Engineer: How does an antibody grip a site where greasy side chains sit among acidic ones, spread over helices and a loop with exposed backbone? The target is a death-on-curing family toxin from a type II toxin-antitoxin system of unclassified Armatimonadota.

Target sequence: MRQPRVLSLETIISIHDGWIARKGGSLGVWEPNVLQYAHEAQFSPYYEGLFKKAANLGGRITKEHAFVDGNKRTGYSCIQRFLALNGFSFRPSFSDAYEVFRRLALGTNVPGEITYEELAQWVEANALPLLMLESYDDD

Starting Fv: VH: EVKLQESGGGLVQPGGSLKLSCATSGFILLFYEMYWVRQTPEKRLEWVAYINNTASIIYYPDTVKGRFTISRDNAKNTLYLQMSRLKSEDTAMYYCARLDKHKSLDYWGQGTTVTVSS VL: DIVLTQSPSSLSASLGDTITITCHASQNINDELSWYQQKPGNIPKLLIYKASNLQTGVPSRFSGSGSGTGFTLTISSLQPEDIATYYCQQSLTYQITFGGGTKLEIK

Predicted complex (target, then binder):
Amino acid sequence: MRQPRVLSLETIISIHDGWIARKGGSLGVWEPNVLQYAHEAQFSPYYEGLFKKAANLGGRITKEHAFVDGNKRTGYSCIQRFLALNGFSFRPSFSDAYEVFRRLALGTNVPGEITYEELAQWVEANALPLLMLESYDDD
Amino acid sequence: EVKLQESGGGLVQPGGSLKLSCATSGFILLFYEMYWVRQTPEKRLEWVAYINNTASIIYYPDTVKGRFTISRDNAKNTLYLQMSRLKSEDTAMYYCARLDKHKSLDYWGQGTTVTVSS
Amino acid sequence: DIVLTQSPSSLSASLGDTITITCHASQNINDELSWYQQKPGNIPKLLIYKASNLQTGVPSRFSGSGSGTGFTLTISSLQPEDIATYYCQQSLTYQITFGGGTKLEIK
Repeated sequence: MRQPRVLSLETIISIHDGWIARKGGSLGVWEPNVLQYAHEAQFSPYYEGLFKKAANLGGRITKEHAFVDGNKRTGYSCIQRFLALNGFSFRPSFSDAYEVFRRLALGTNVPGEITYEELAQWVEANALPLLMLESYDDD
Repeated sequence: EVKLQESGGGLVQPGGSLKLSCATSGFILLFYEMYWVRQTPEKRLEWVAYINNTASIIYYPDTVKGRFTISRDNAKNTLYLQMSRLKSEDTAMYYCARLDKHKSLDYWGQGTTVTVSS
Repeated sequence: DIVLTQSPSSLSASLGDTITITCHASQNINDELSWYQQKPGNIPKLLIYKASNLQTGVPSRFSGSGSGTGFTLTISSLQPEDIATYYCQQSLTYQITFGGGTKLEIK
């Protein structure tokens, strides 16, 4: 079994609430089903590989508006945290991440959108194995 | 069907304590911010506690701050209100209520009566 | 605290009438106002959210209007089941407050 390590629903909500505390806005879940689907993307066989899973975790939160406020920041942090749990750093430039998440938040079937496939490719392009994994076990 | 059911009310002397429970069903409690709201004998409605989804953010009005403690057990779908140092002005019907995405209280429990009398 | 002042405190009207109830906020609350109905012996029920939006299952004879500091609940074609106390509530912040209520009686 090659299941990734996942964020719990409580962890995802705690990440969101932390951003609201730091940056303002309203607490609360806007669309519970979206949040549930984003959580399930982490272990769904429909999303093959870590980068598709990460994209659908953070992407659904942002693109489908899971929370009242703070969706972009929460979506980004969830991608970063999920990849870190699974051995990857995720550190795109600020300007690149800002533009990607702005376009993601536009929604579906609109000019300038980013699709989930495009998001997964971008996530993969900006994910690097963690340097601490270079301290390999001798077997 | 969304249901909320309070319990734990009763008659208590001034200075006493009570713990209220709110059993919920028909929805996942973790996804909702919750309130305790009381209705006085004069029919005035007053909030007495707020708690967010994960219990990381909690608010009370000054009238009960330091005496009341809201908590939640998301695995058991239950909300609580611990009341201490009760006063006669705490006499009321106590409701738990669910906050919807529009910041309105869309579902209320049946209420439990707290009477503080010597 | 944001104070909500309801007028009138009580009202007597005939079946079929149209009545209005007002709620005044002590500061601008944008559209963050809800209306509740509490029938005798019953729990409060949400009628209107965000000042003017009808909650699912509420008859269309109920309507809400207003923004800023002045808000109105209108009930047209009064029915016997509309005997209740009506409350406004603001949610500009998590420190929510309620109006004093308006008791509606039908002659």

Analyst: Both the complexes and the binding outcomes here are computed, not measured. Numbering is sequential along each chain; H: and L: mark the antibody's heavy and light chains, and unprefixed residues are the target's.

Engineer: H:Lys101 lies against Trp30 and forms a salt bridge with Glu31. What does H:K101R do?

Analyst: The modelled interaction gets stronger. Arginine keeps both contacts and adds a hydrogen bond to the Trp30 backbone, probably because its guanidinium offers more donors. This becomes the baseline.

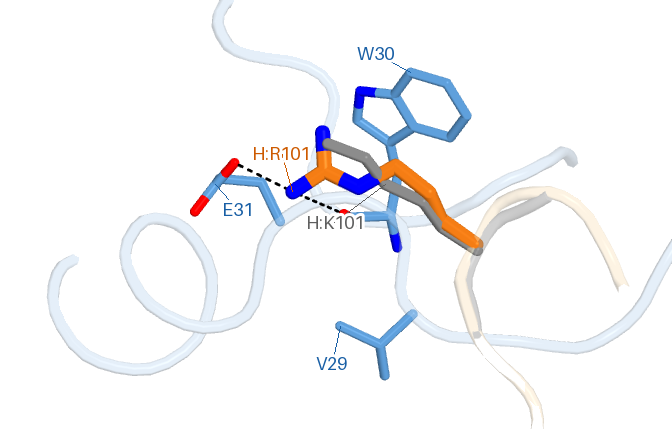
H:K101R beside Val29, Trp30 and Glu31, with the old side chain gray, the new orange and the target blue. The close-ups each come from a single predicted structure, whose polar contacts are dashed; the discussion ignores those that don't recur across predictions.

Engineer: Next, H:R101N with H:K103F, replacing that arginine and a lysine that hydrogen-bonds to the Leu27 backbone?

Analyst: The design is far less likely to bind, by the model, and has no reliable pose. Removing both charges from beside the loop may be why, but their effects cannot be separated.

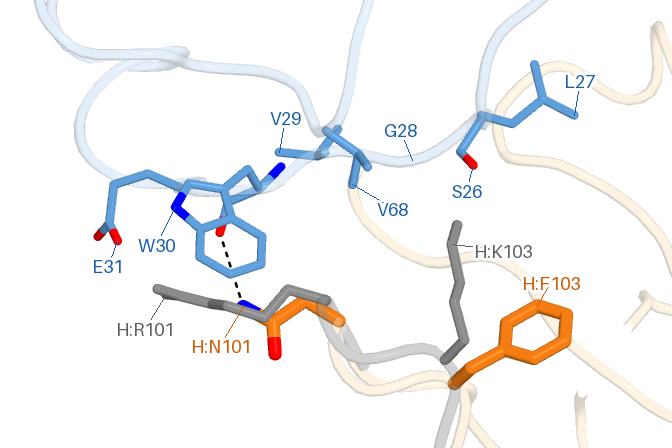
H:R101N and H:K103F with the target loop from Ser26 to Glu31, and Val68.

Engineer: H:Ser56 only grazes Asp17. What about H:S56A?

Analyst: The prediction is essentially unchanged. Alanine makes no lasting contact, and H:Phe31 loses touch with Gln36. The hydroxyl seems to add little here, and the serine stays.

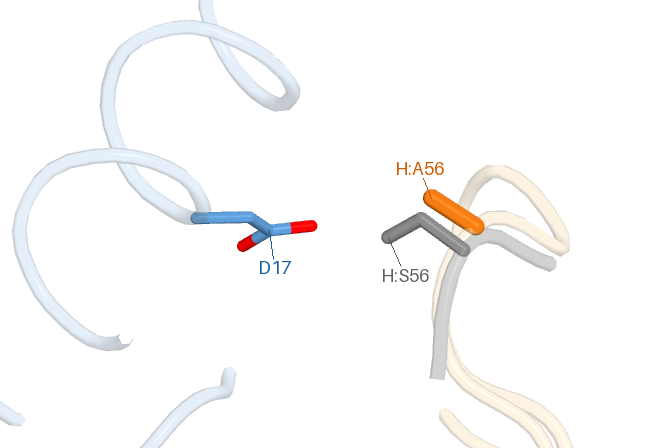
H:S56A near Asp17.

Engineer: H:Phe31 nestles among Leu9, Val29, Pro32, Leu35 and Gln36, while H:Asn52 hydrogen-bonds to Asp17. And H:F31D with H:N52T?

Analyst: The modelled interaction gets far weaker, with no dependable pose. A carboxylate plausibly suits that greasy patch poorly, though losing the asparagine could also matter.

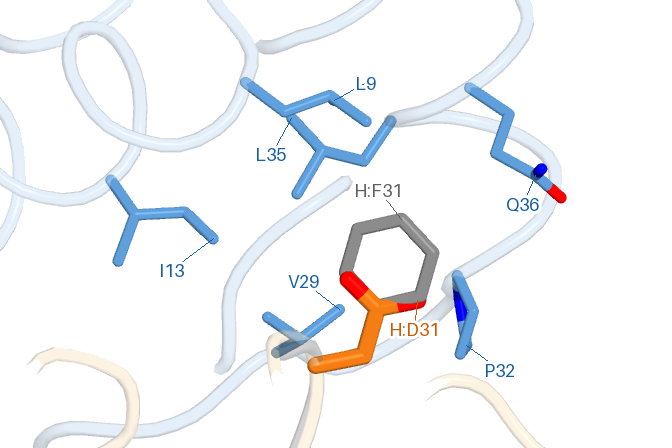
H:F31D laid onto the earlier pose, with Leu9, Ile13, Val29, Pro32, Leu35 and Gln36.

Engineer: H:Y32E replaces a tyrosine that just brushes Pro32. The result?

Analyst: Binding is less likely, by the model. Glutamate holds no target contact, although H:Glu33 gains one with Gly28. The contacts don't explain the drop; perhaps the ring supports its own loop.

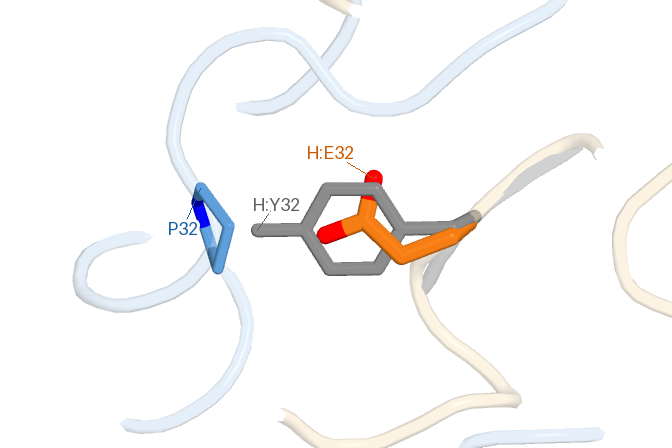
H:Y32E near Pro32.

Engineer: H:Glu33 rests on Leu27, and H:Ser56 skims Asp17. How do H:E33G and H:S56Y fare together?

Analyst: They leave the design much less likely to bind, by the model, and no trustworthy pose emerges. Glycine may remove useful packing, or tyrosine may crowd the helix.

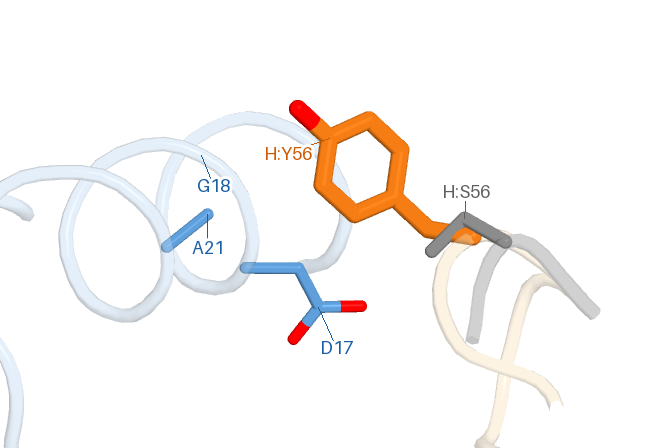
H:S56Y with Asp17, Gly18 and Ala21.

Engineer: H:Leu30 sits against Leu9, Glu10 and Ile13. What happens with H:L30R?

Analyst: The modelled interaction weakens sharply, and the pose becomes uncertain. Despite the nearby Glu10, this spot seems to favor a nonpolar side chain.

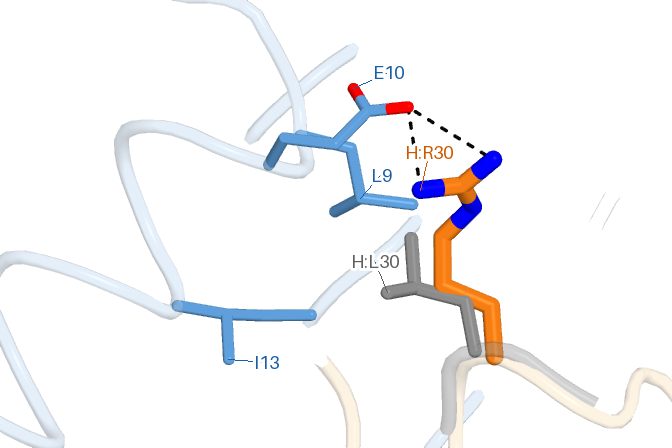
H:L30R with Leu9, Glu10 and Ile13.

Engineer: And H:L30G, at the same leucine?

Analyst: That too is far less likely to bind, by the model, again without a credible pose. Glycine brings no charge, so the common cause is probably lost hydrophobic packing.

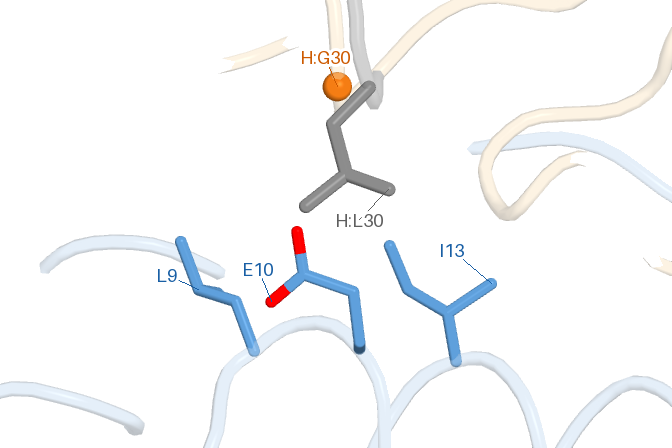
H:L30G with Leu9, Glu10 and Ile13.

Engineer: H:Ile28 hardly reaches Gln36. What does H:I28R give?

Analyst: A stronger modelled interaction. Arginine hydrogen-bonds to Gln36, while H:Phe31 gives up its contact there. A long donor probably suits this polar edge better. The substitution joins the baseline.

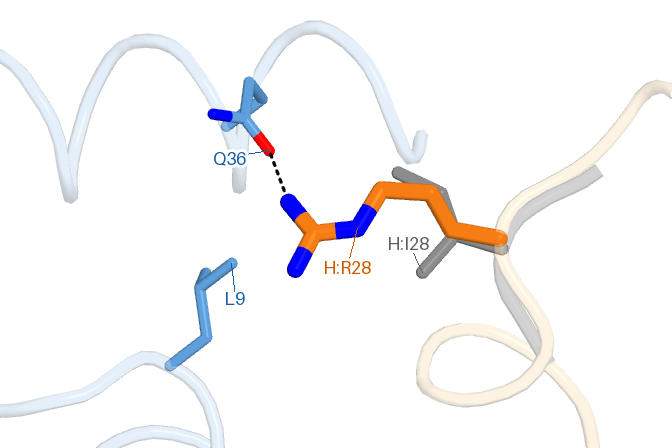
H:I28R with Leu9 and Gln36.

Engineer: H:Asn53 leans on Ile13. How about H:N53T?

Analyst: The design is less likely to bind, by the model. Threonine only skims Ile13 and Asp17, although H:Phe31 picks up Val29. The shorter, branched side chain may fit the helix less well.

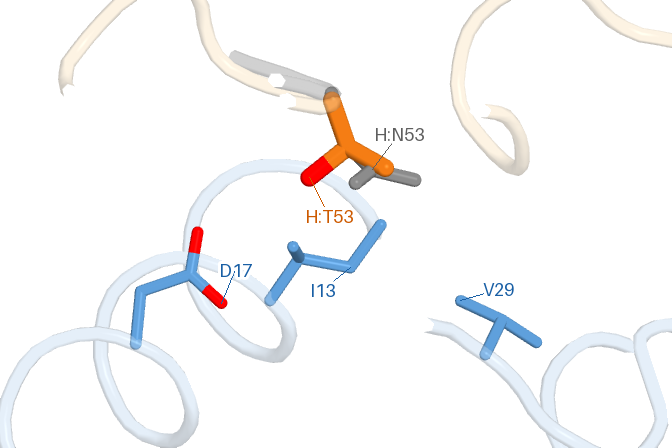
H:N53T with Ile13, Asp17 and Val29.

Engineer: Suppose H:Y32M comes with H:K103R, changing the tyrosine that grazes Pro32 and the lysine bonded to the Leu27 backbone?

Analyst: The modelled interaction gets much weaker. Neither new residue keeps a steady contact, and L:Tyr94 comes off Leu27. Positive charge alone may not replace the lysine, but the methionine could share the blame.

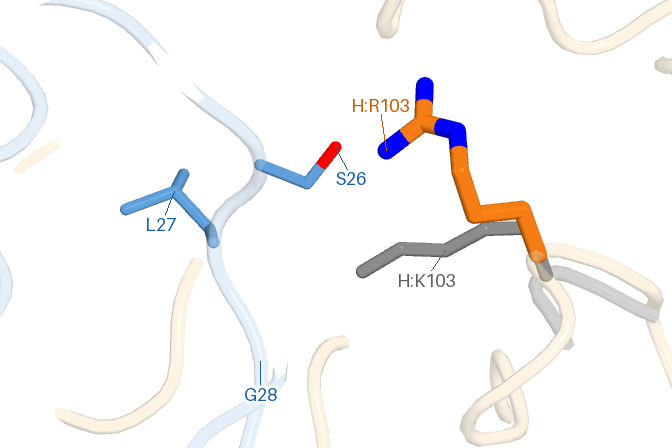
H:K103R with Ser26, Leu27 and Gly28.

Engineer: H:Thr54 touches Ile13. What does the step to H:T54I bring?

Analyst: The predicted chance of binding stays about level. Isoleucine spreads across Glu10, Ile13 and Ser14, and H:Ser56 gains a hydrogen bond to Asp17, yet these contacts bring no clear benefit. The baseline keeps threonine.

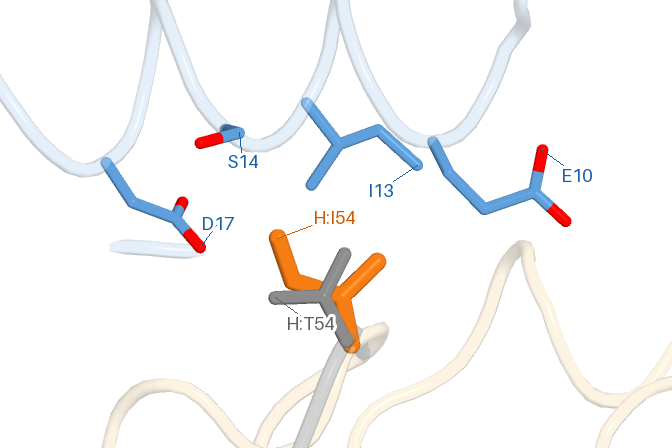
H:T54I with Glu10, Ile13, Ser14 and Asp17.

Engineer: L:Glu32 has no stable target contact. What about reversing its charge with L:E32K?

Analyst: The modelled interaction hardly shifts. Lysine finds no partner either, presumably being too far away, and is not kept.

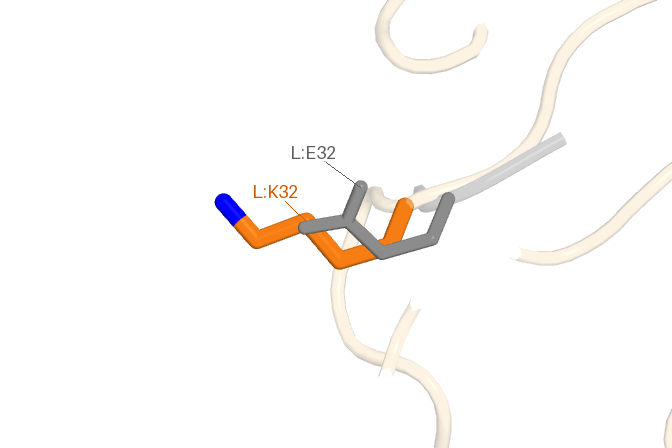
L:E32K, with no target residue near enough to draw.

Engineer: Now H:T54I with H:I57V, where the old residues rest on Ile13 and Leu27 respectively?

Analyst: This pair is more likely to bind, by the model, and enters the baseline. H:Ile54 again covers Glu10, Ile13 and Ser14, and H:Ser56 bonds to Asp17. H:Val57 keeps the Leu27 contact, and H:Glu33 gains packing there. Since H:T54I alone was neutral, the smaller valine seems to make the difference, perhaps by easing the fit, though it may need H:Ile54 to do so.

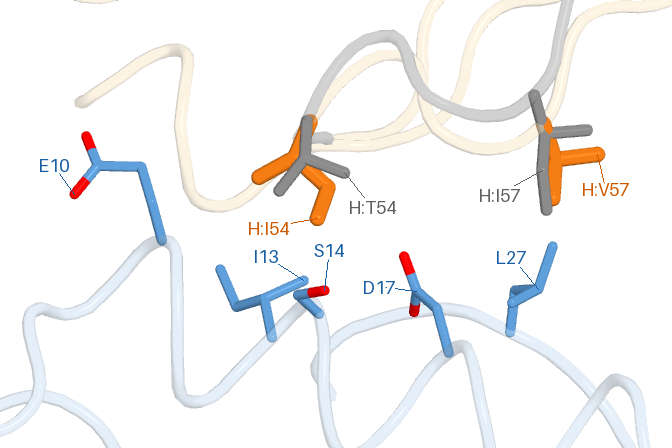
H:T54I and H:I57V with Glu10, Ile13, Ser14, Asp17 and Leu27.

Engineer: H:Lys103 still bonds to the Leu27 backbone. What does H:K103L do?

Analyst: It makes the modelled interaction far weaker. Leucine has no lasting contact, and H:Glu33 loses its packing on Leu27. The likely reason is that leucine cannot donate a side-chain hydrogen bond.

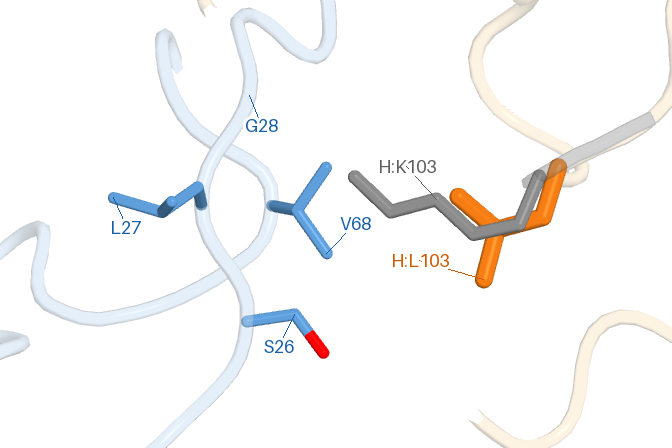
H:K103L with Ser26, Leu27, Gly28 and Val68.

Engineer: And H:K103M, replacing that same bonded lysine with something closer in shape?

Analyst: Binding is again less likely, by the model, though the drop is smaller than with leucine. Methionine also holds no contact. Its unbranched chain may fit better, but it lacks the ammonium group.

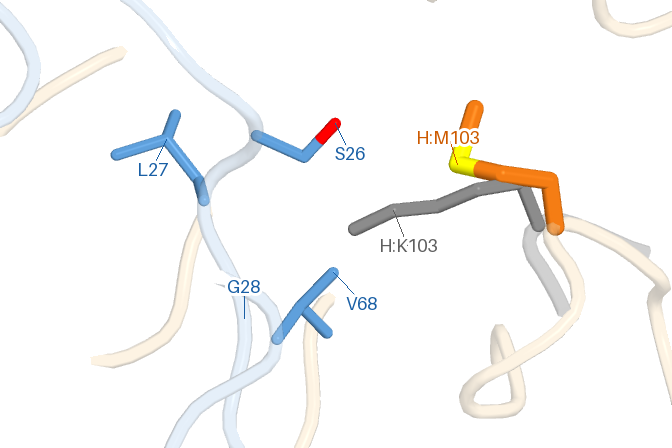
H:K103M with Ser26, Leu27, Gly28 and Val68.

Engineer: H:Val57 touches Leu27, and H:Arg101 engages Trp30 and Glu31. What follows from H:V57I with H:R101K?

Analyst: The modelled interaction weakens greatly. Isoleucine still meets Leu27, but lysine only lies against Trp30, without the backbone bond or salt bridge. That agrees with the earlier gains, although this step cannot apportion the loss.

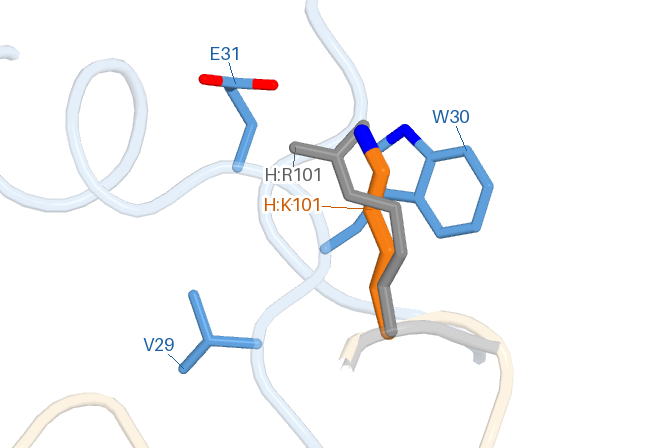
H:R101K with Val29, Trp30 and Glu31.

Engineer: Which design comes out best overall?

Analyst: The one carrying H:I28R, H:T54I, H:I57V and H:K101R. It is far more likely to bind than the start, by the model, and its predicted interface is confident.

Final Fv: VH: EVKLQESGGGLVQPGGSLKLSCATSGFRLLFYEMYWVRQTPEKRLEWVAYINNIASVIYYPDTVKGRFTISRDNAKNTLYLQMSRLKSEDTAMYYCARLDRHKSLDYWGQGTTVTVSS VL: DIVLTQSPSSLSASLGDTITITCHASQNINDELSWYQQKPGNIPKLLIYKASNLQTGVPSRFSGSGSGTGFTLTISSLQPEDIATYYCQQSLTYQITFGGGTKLEIK

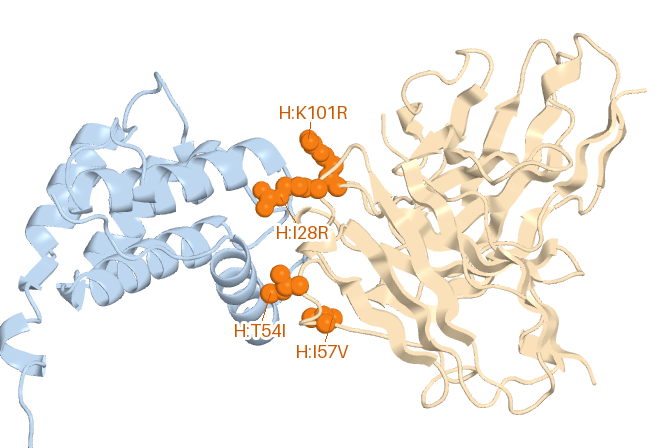
The final complex, target pale blue and binder pale orange, with side chains that differ from the start as orange spheres.

Engineer: So what does this target want from a binder?

Analyst: The predictions favor hydrophobic packing flanked by well-placed hydrogen-bond donors. H:Leu30 and H:Phe31 cover the patch of Leu9, Ile13, Pro32 and Leu35, with H:Asn53 and H:Ile54 along Ile13. Around it, H:Arg28 bonds to Gln36, and H:Asn52 and H:Ser56 to Asp17.

On the loop, they favor arginine at H:101 for Trp30 and Glu31, lysine at H:103 for the Leu27 backbone, and compact valine at H:57, at least alongside H:Ile54. H:Glu33 and L:Tyr94 also meet Leu27, and H:His102 rests on Trp30.

They argue against arginine or glycine at H:30, glutamate at H:32, threonine at H:53 and nonpolar replacements for H:Lys103. Aspartate at H:31 also looks unfavorable, though it appears only in a pair.